The target was a ClpX-type ZB domain-containing protein.

Target sequence: MKSREEVVEEMQKVVAQMKIDDINDNPDSENEYFQCDACGQDACLAGSIQYGHYRLCNDCVLLAEVGFELKQLNNIEELIDKMEDKRLEADCEFLRRQESSQKN

Starting antibody Fv, numbered sequentially along each chain: VH: QITLKESGPTLVKPTQTLTLTCTFSGFSEDIANPSISWIRQPPGKALEWLALILDEDFVLNNPSLKSRLTVTKDTSKNQVVLTMTNMDPVDTATYYCARRGPRLRFDYWGQGTLVTVSS VL: DIQMTQSPSSLSTSVGDRVTITCRASQGIRNYLAWYQQKPGKAPKLLIYEASYLQSGVASRFSGSGSGTDFTFTISSLQPEDVATYFCQQGYSFPLTFGQGTKLEIK

The predicted pose of the binder on its target:
């Protein structure tokens, strides 16, 4: 059975090659931008995939495909929820630090 | 079958502390720790968001009420608890717990519990 | 805080009519808008999320559109069971806020 690290390494190569293939097939895809529905960052269309009505950037496609391969995701909305949780947790942690700094 | 249910007192006197419990069940093993929000609705008025708890350590409170609110989560009991201090008649409302979905929408709601604050 | 303002406050119309309700945000919220239906004595029910996507199990006569600050909710052909209060909610920034609601009645 492949380890998590082996799955991640193999999927990194596959997903990175997909972006290269997209650029070779349509060079404009590297210069057309959208906001990723998972991470919220601006990213180029090259290597992006649409899952239902959500479009994910190449980096988040990697997270999705690893999650599906390891059977840790049942659908793309689970990834979007997890990424949103991480952003909200970072916001909570930032506010706690600001409160501590002001009291000190 | 996903369910949420609010429980706690229905009558509270002014200045007392309100404690409400939200019990949730039916979420799959993969999302067994849902993000829960408390939302209230005074009779005949708009809904007001009170707080969101993601995990035991991560809570966002409505700034207008932040000094009065405490929200905790006990994942072993599938419970979220709201504590609101110094109750006043203006706090009379139906209190709901709701599950937060992606893009901060609320896709599952409890039936609500009316809390009356009166002498 | 982002204020959500609905129009109209109430609406009385006939079965089969097209119903349109608007919601305006005090600043841009992209498409982070949800629409809810609330019947008397009941919890809200999510109908539309991300401005325009139909929640699972919701009838196709309900729809939404818009982005930025101006949003529209539509019932294509009003049914008797659609008598309720409808309201929008922004999910863009904290504190999360709701519109004041539109009460829909049948003539």
């Amino acid at each position: 059975m492949k380890s998590r690290e082996e799955v991640v390494e193999e999927m990194q190569k596959v997903v990175a090659q997909m972006k290269i293939d997209d650029i070779n097939d349509n060079p404009d895809s590297e210069n057309e931008y959208f906001q990723c529905d998972a991470c919220g960052q601006d990213a180029c269309l090259a290597g992006s995939i649409q899952y239902g009505h959500y479009r994910l950037c190449n980096d988040c496609v990697l997270l999705a495909e690893v999650g599906f391969e390891l059977k840790q995701l049942n659908n793309i909305e689970e990834l979007i929820d997890k990424m949103e949780d991480k952003r909200l947790e970072a916001d909570c942690e930032f506010l706690r630090r600001q409160e501590s700094s002001q009291k000190n | 079958q996903i369910t949420l249910k609010e429980s706690g007192p229905t009558l509270v006197k002014p200045t007392q502390t309100l404690t409400l419990t939200c019990t949730f069940s039916g979420f799959s093993e993969d999302i067994a720790n849902p993000s829960i929000s408390w939302i209230r609705q005074p009779p005949g008025k708009a809904l007001e968001w009170l707080a969101l708890i993601l995990d035991e350590d991560f809570v966002l409170n409505n700034p207008s009420l932040k000094s009065r609110l405490t929200v905790t989560k006990d994942t072993s009991k599938n419970q979220v608890v709201l504590t609101m201090t110094n109750m006043d008649p203006v706090d009379t409302a139906t209190y709901y717990c709701a599950r937060r979905g992606p893009r901060l929408r609320f896709d599952y709601w409890g039936q609500g519990t009316l809390v009356t604050v009166s002498s | 805080d982002i204020q959500m303002t609905q129009s109209p406050s109430s609406l009385s119309t006939s079965v089969g009519d097209r119903v349109t309700i608007t919601c305006r945000a005090s600043q841009g919220i992209r498409n982070y808008l949800a629409w809810y239906q609330q019947k008397p004595g009941k919890a809200p029910k999510l109908l539309i999320y991300e401005a325009s996507y139909l929640q699972s199990g919701v009838a196709s006569r309900f729809s939404g559109s818009g982005s930025g600050t101006d949003f529209t909710f539509t019932i294509s052909s009003l049914q008797p069971e659609d008598v309720a209060t409808y309201f929008c909610q922004q999910g863009y920034s904290f504190p999360l806020t709701f519109g004041q609601g539109t009460k829909l009645e049948i003539k």

Every structure and outcome here came from computer prediction, and none from an assay.

## Round 1: An arginine in CDR-H3

We begin with heavy-chain R103->H. The arginine packed against target D37, formed a salt bridge with it and hydrogen-bonded to its backbone, while sitting near the like charge of target R87.

Modeling suggested that the binder retained its affinity, so the starting design remained the incumbent. Histidine gave up the salt bridge, but it kept the hydrogen bond, leaned against target Y54 and removed the charge conflict. Those effects may have cancelled out.

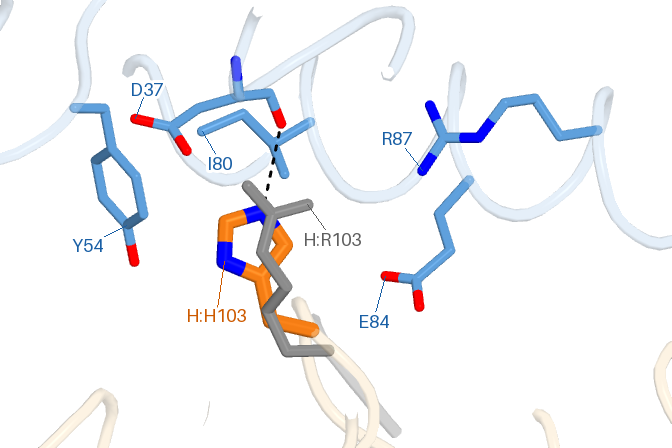
Heavy-chain R103->H, with the old side chain gray, the new one orange, and target residues including D37, Y54 and R87 blue. These views use one predicted model apiece and draw its polar contacts as dashes; a bond that most other predictions lack is treated as absent in the text.

## Round 2: CDR-H3 and CDR-L1

Next came heavy-chain G101->A + heavy-chain L104->K + light-chain R30->N. The glycine grazed target D81 and E84, the leucine rested on E84, and the arginine hydrogen-bonded to target Q35.

This variant, modelled in complex with the target, was seemingly no different as a binder and was set aside. The lysine made a backbone hydrogen bond to target E84, while the hydrogen bonds to target Q35 and the D37 backbone disappeared. Apparently neither was essential here.

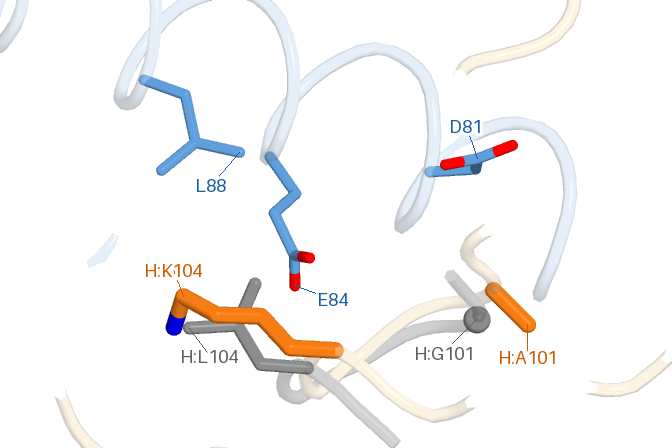
Heavy-chain G101->A + L104->K beside target D81, E84 and L88.

## Round 3: A charge reversal

Now consider heavy-chain R105->E, which replaced an arginine that formed a salt bridge with target E77.

With this change, the complex was predicted to be less stable, and the incumbent stayed. No reliable pose emerged, so we can only infer the reason: glutamate would remove an attraction and set one negative charge opposite another.

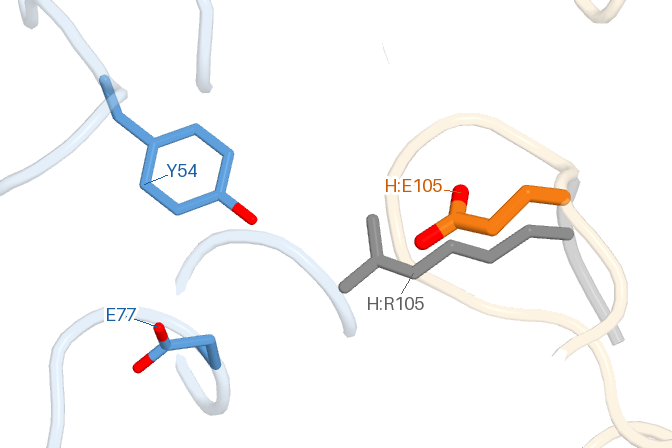
Heavy-chain R105->E with target Y54 and E77.

## Round 4: One extra carbon

Heavy-chain V59->I enlarged a CDR-H2 side chain that only brushed target C92.

Were the binder to take this on, the predicted result would be no change in binding, so valine stayed. Isoleucine made the same glancing contact, suggesting that the extra carbon had little to press against.

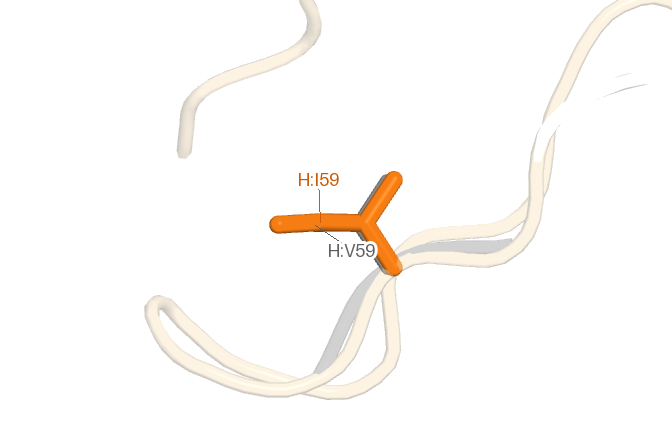
Heavy-chain V59->I, with no target residue near enough to draw.

## Round 5: An isoleucine in CDR-H1

Heavy-chain I31->T put a smaller, polar residue where isoleucine had lightly touched target E78.

Modeling suggested that affinity held steady, and the change was not kept. Threonine had no consistent partner, and heavy-chain R100 stopped packing against target E84. The isoleucine's faint contact had probably contributed little.

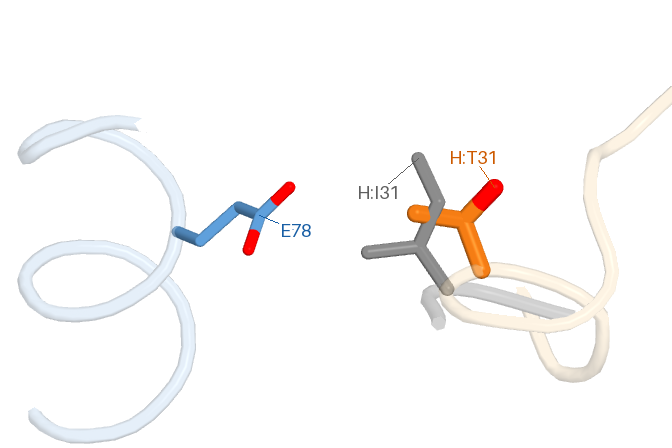
Heavy-chain I31->T near target E78.

## Round 6: A leucine in CDR-H2

Heavy-chain L54->H replaced one half of a hydrophobic pairing with target L88.

The modelled variant seemed to bind much as before, leaving the incumbent in place. Histidine merely skimmed target D85. Meanwhile, target E84 gained a salt bridge from heavy-chain R103 and lost its packing with heavy-chain R100. The leucine pairing was apparently dispensable, or its loss was offset.

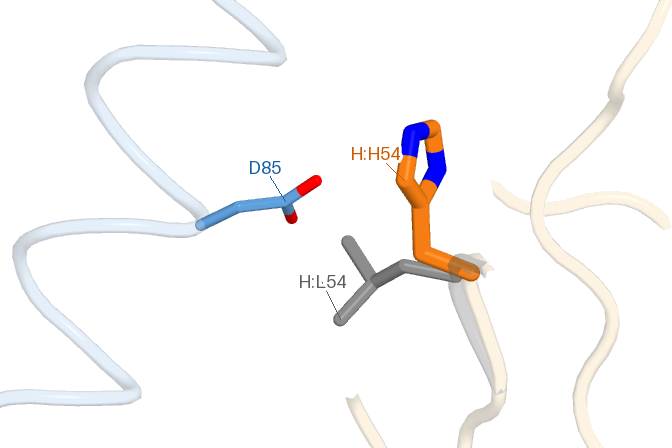
Heavy-chain L54->H near target D85, with the old binder laid onto the new pose.

## Round 7: Changes across three loops

Then came heavy-chain L54->V + heavy-chain L104->D + light-chain E50->H. The leucines lay against target L88 and E84, respectively, and the glutamate both packed against and hydrogen-bonded to target Y54.

Given these changes, the complex was expected to be less stable, and they were dropped. There was no trustworthy pose to inspect. An aspartate near target E84 could have been repelled, but we cannot separate that from the other two changes.

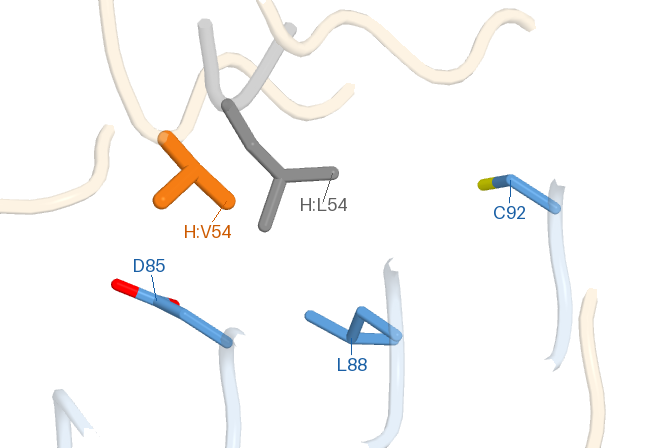
Heavy-chain L54->V with target D85, L88 and C92.

## Round 8: A large ring

What about more bulk? Heavy-chain L54->W put tryptophan in place of the leucine that met target L88.

The predicted result was no change in binding, and leucine stayed. Tryptophan packed against target D85 and L88 and hydrogen-bonded to D85. Other contacts came and went, with heavy-chain F58 losing touch with target C92. The position seemed to accept quite different side chains without rewarding them.

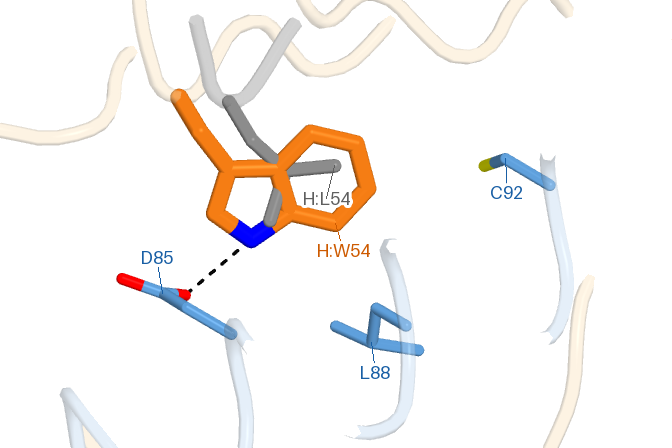
Heavy-chain L54->W beside target D85, L88 and C92.

## Round 9: Shorter side chains

This round combined heavy-chain R103->N + heavy-chain L104->G + light-chain Y53->S. The arginine had engaged target D37 and E84, the leucine had touched E84, and the tyrosine had rested on target H53.

Modeling suggested that the binder lost affinity, so the incumbent stood. The variant could not be placed with confidence. Trimming several contacting side chains at once may have removed too much support, though no single change could be blamed.

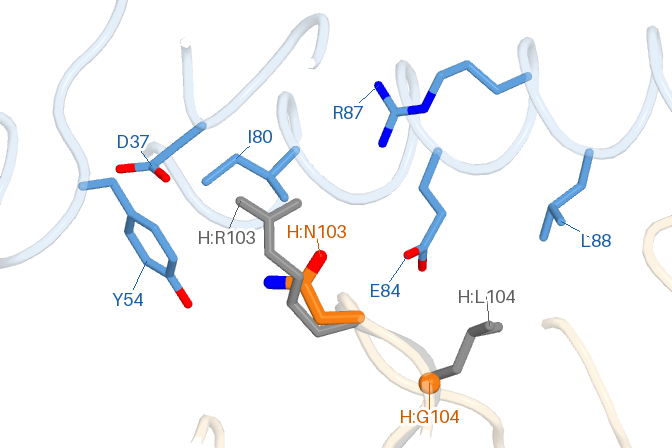
Heavy-chain R103->N + L104->G, laid onto the earlier design's pose, near target D37, E84 and L88.

## Round 10: A phenylalanine and two arginines

Take heavy-chain F58->E + R103->Y + R105->V. The phenylalanine lay across target E89 and C92, while the arginines formed salt bridges with target D37 and E77, respectively.

Modelled with the target, this variant was seemingly a weaker binder and was discarded. Its pose was uncertain. Removing two positive charges and adding a negative one plausibly suited this acidic surface poorly, in keeping with round 3.

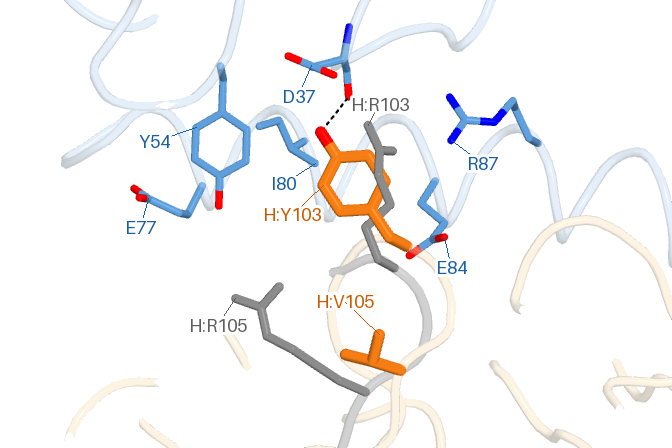
Heavy-chain R103->Y + R105->V with target D37, Y54, E77 and E84.

## Round 11: Each heavy-chain CDR

Heavy-chain I31->H + L60->K + G101->N came next. The leucine packed against target C92, whereas the isoleucine only grazed target E78, and the glycine target D81 and E84.

The complex was predicted to be as stable as before, and nothing was carried forward. Histidine settled against target E78, lysine preserved the C92 contact, and asparagine remained marginal. Lysine's long hydrocarbon stem may have stood in for leucine.

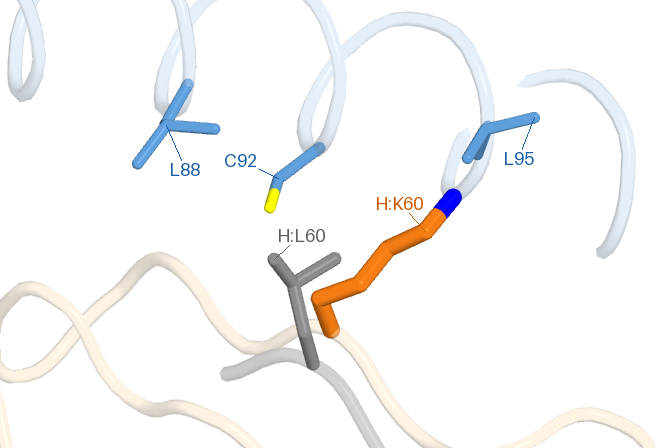
Heavy-chain L60->K beside target L88, C92 and L95.

## Round 12: An aspartate in CDR-H1

Heavy-chain D30->T replaced an aspartate that lay close to another negative charge, target E78.

Were the binder to adopt it, the predicted result would be improved binding, and this variant became the incumbent. Threonine packed against target Q72, hydrogen-bonded to target N74 and E78, and made a backbone hydrogen bond to target K82. Some CDR-H3 contacts shifted too. The likely lesson was that a neutral hydroxyl could donate a hydrogen bond where a carboxylate had been repelled.

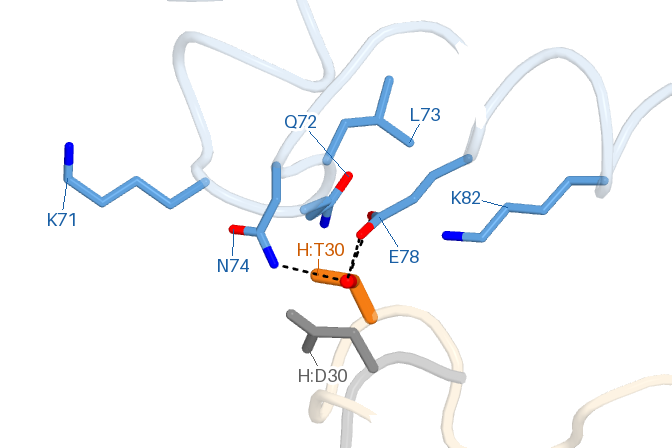
Heavy-chain D30->T among target Q72, N74, E78 and K82.

## Round 13: Histidine in a new background

Heavy-chain R103->H returned, now alongside heavy-chain T30. The arginine still had its salt bridge to target D37 and backbone-mediated hydrogen bonds with target D37 and E84.

Modeling suggested that affinity was retained, and arginine stayed. Histidine kept both hydrogen bonds and met target Y54, much as in round 1. The salt bridge again looked replaceable.

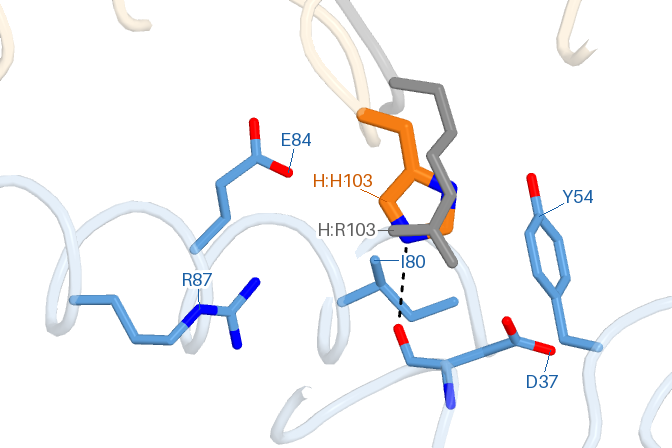
Heavy-chain R103->H with target D37, Y54, E84 and R87.

## Round 14: One positive residue for another

Heavy-chain R100->K exchanged an arginine that, in the incumbent, formed salt bridges with target D81, E84 and D85.

The modelled variant was seemingly a far stronger binder, and it took over as incumbent. Yet lysine made the same salt bridges. Elsewhere, heavy-chain L54 reached target E89, heavy-chain R105 lost a hydrogen bond to target Y54, and light-chain E50 came near the like charge of target E77. These contacts did not explain so large a gain. Perhaps lysine's compact charged tip fitted the acidic cluster better than arginine's broad, flat one.

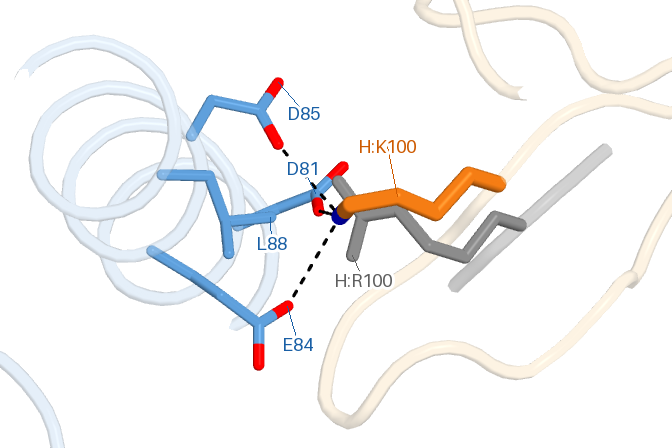
Heavy-chain R100->K facing target D81, E84, D85 and L88.

## Round 15: A proline in CDR-H3

Heavy-chain P102->A removed a ring that sat against target E77 and D81.

With alanine there, the complex was expected to be just as stable, so proline remained. Alanine kept the contact with target D81 and traded target E77 for I80. A small nonpolar residue seemed sufficient, even without proline's rigidity.

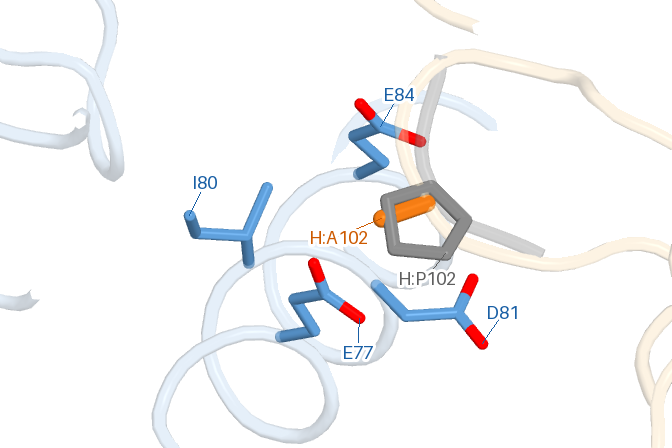
Heavy-chain P102->A beside target E77, I80 and D81.

## Round 16: Rearranging charges

Now consider heavy-chain F58->D + K100->R + R103->K. The phenylalanine rested on target E89, the lysine bridged target D81, E84 and D85, and the arginine paired with target D37.

The predicted result was a loss of binding, and the incumbent held. Heavy-chain D58 found a salt bridge with target R96 but sat near the negative charge of target E89. Both exchanged basic residues kept their salt bridges. Undoing round 14 was a likely cost, and repulsion may have added to it, but this combination could not apportion the loss.

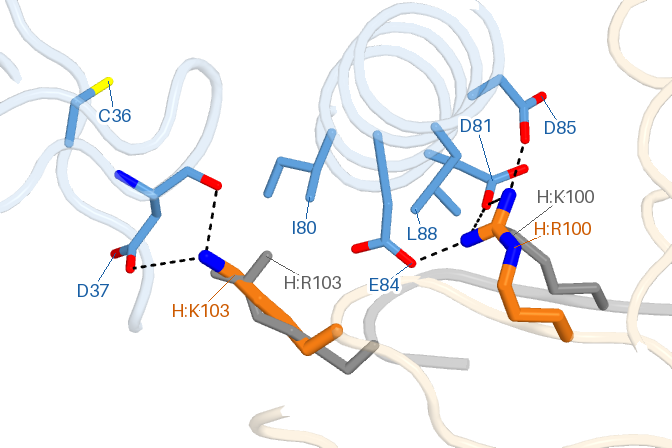
Heavy-chain K100->R + R103->K with target D37, D81, E84 and D85.

## Round 17: Smaller residues in three loops

Here the changes were heavy-chain E56->S + heavy-chain L104->G + light-chain R30->N. The glutamate had no steady partner, the leucine by now only brushed target E84 and L88, and the arginine hydrogen-bonded to target Q35.

Modeling suggested that the binder gained affinity, and all three changes entered the incumbent. Serine hydrogen-bonded to target E89, while glycine and asparagine made no lasting contact. Heavy-chain L60 took over from heavy-chain L54 against target L88, and heavy-chain F58 regained target C92. Swapping an acid for a hydroxyl echoed round 12 and may have helped, but none of these changes was tested alone.

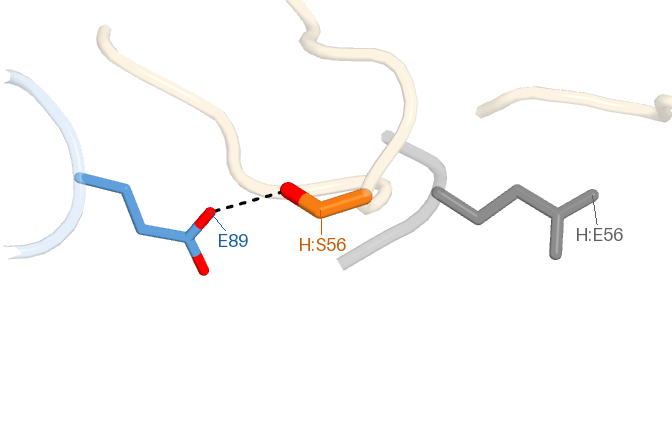
Heavy-chain E56->S near target E89, with the old binder laid onto the new pose.

## Round 18: The proline revisited

Heavy-chain P102->A was tried on this new incumbent, where proline still touched target E77 and D81.

The modelled variant was seemingly no different as a binder and was not kept. Alanine again met target I80 and D81. Target E77 lost both its salt bridge with heavy-chain R105 and its unfavorable closeness to light-chain E50, which may have balanced out.

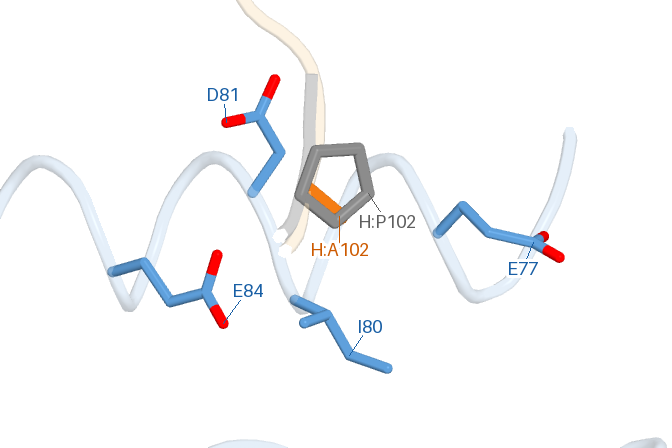
Heavy-chain P102->A with target E77, I80, D81 and E84.

## What the predictions favored

The best design overall came from round 17 and was predicted to bind far better than the start. It carried heavy-chain D30->T + E56->S + R100->K + L104->G, together with light-chain R30->N.

Final sequence: VH: QITLKESGPTLVKPTQTLTLTCTFSGFSETIANPSISWIRQPPGKALEWLALILDSDFVLNNPSLKSRLTVTKDTSKNQVVLTMTNMDPVDTATYYCARKGPRGRFDYWGQGTLVTVSS VL: DIQMTQSPSSLSTSVGDRVTITCRASQGINNYLAWYQQKPGKAPKLLIYEASYLQSGVASRFSGSGSGTDFTFTISSLQPEDVATYFCQQGYSFPLTFGQGTKLEIK

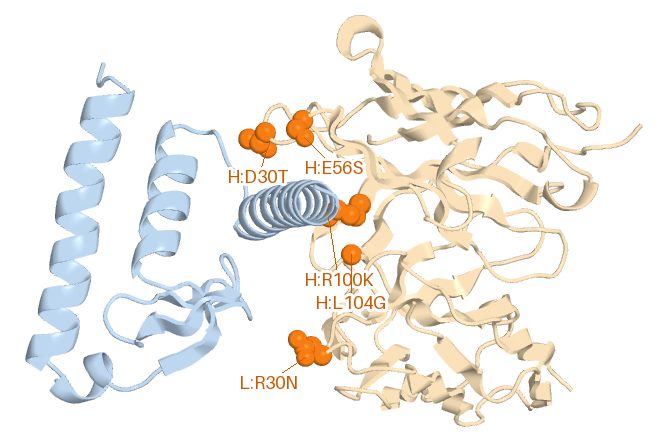
The whole final complex, with the target pale blue, the binder pale orange, and side chains that differ from the start as orange spheres.

So what did this target want? The predictions favored positive charge in CDR-H3, facing an acidic helical surface. The clearest preference was for lysine over arginine at heavy-chain 100, which ended up paired with target D81 and D85. Around it, heavy-chain R99 met target D81, heavy-chain R105 met target E77, and heavy-chain R103 met target D37 and E84. Histidine also served at heavy-chain 103, as did alanine at 102.

Beside that charged center, the predictions favored small hydroxyl side chains: threonine at heavy-chain 30 for target N74 and E78 and, less certainly, serine at heavy-chain 56 for target E89.

Hydrophobic and aromatic residues supplied much of the packing, although these were not tested singly. Heavy-chain F58 and L60 and light-chain F94 covered the patch around target L88 and C92, while light-chain Y49 and Y53 lay against target H53. Nearby, light-chain E50 hydrogen-bonded to target H53 and Y54.

Extra bulk at heavy-chain 54 or 59 brought no predicted benefit. What the predictions chiefly argued against was stripping several contacting side chains at once and placing acids opposite the target's own, most clearly at heavy-chain 105 and 30, and possibly at heavy-chain 58 and 104.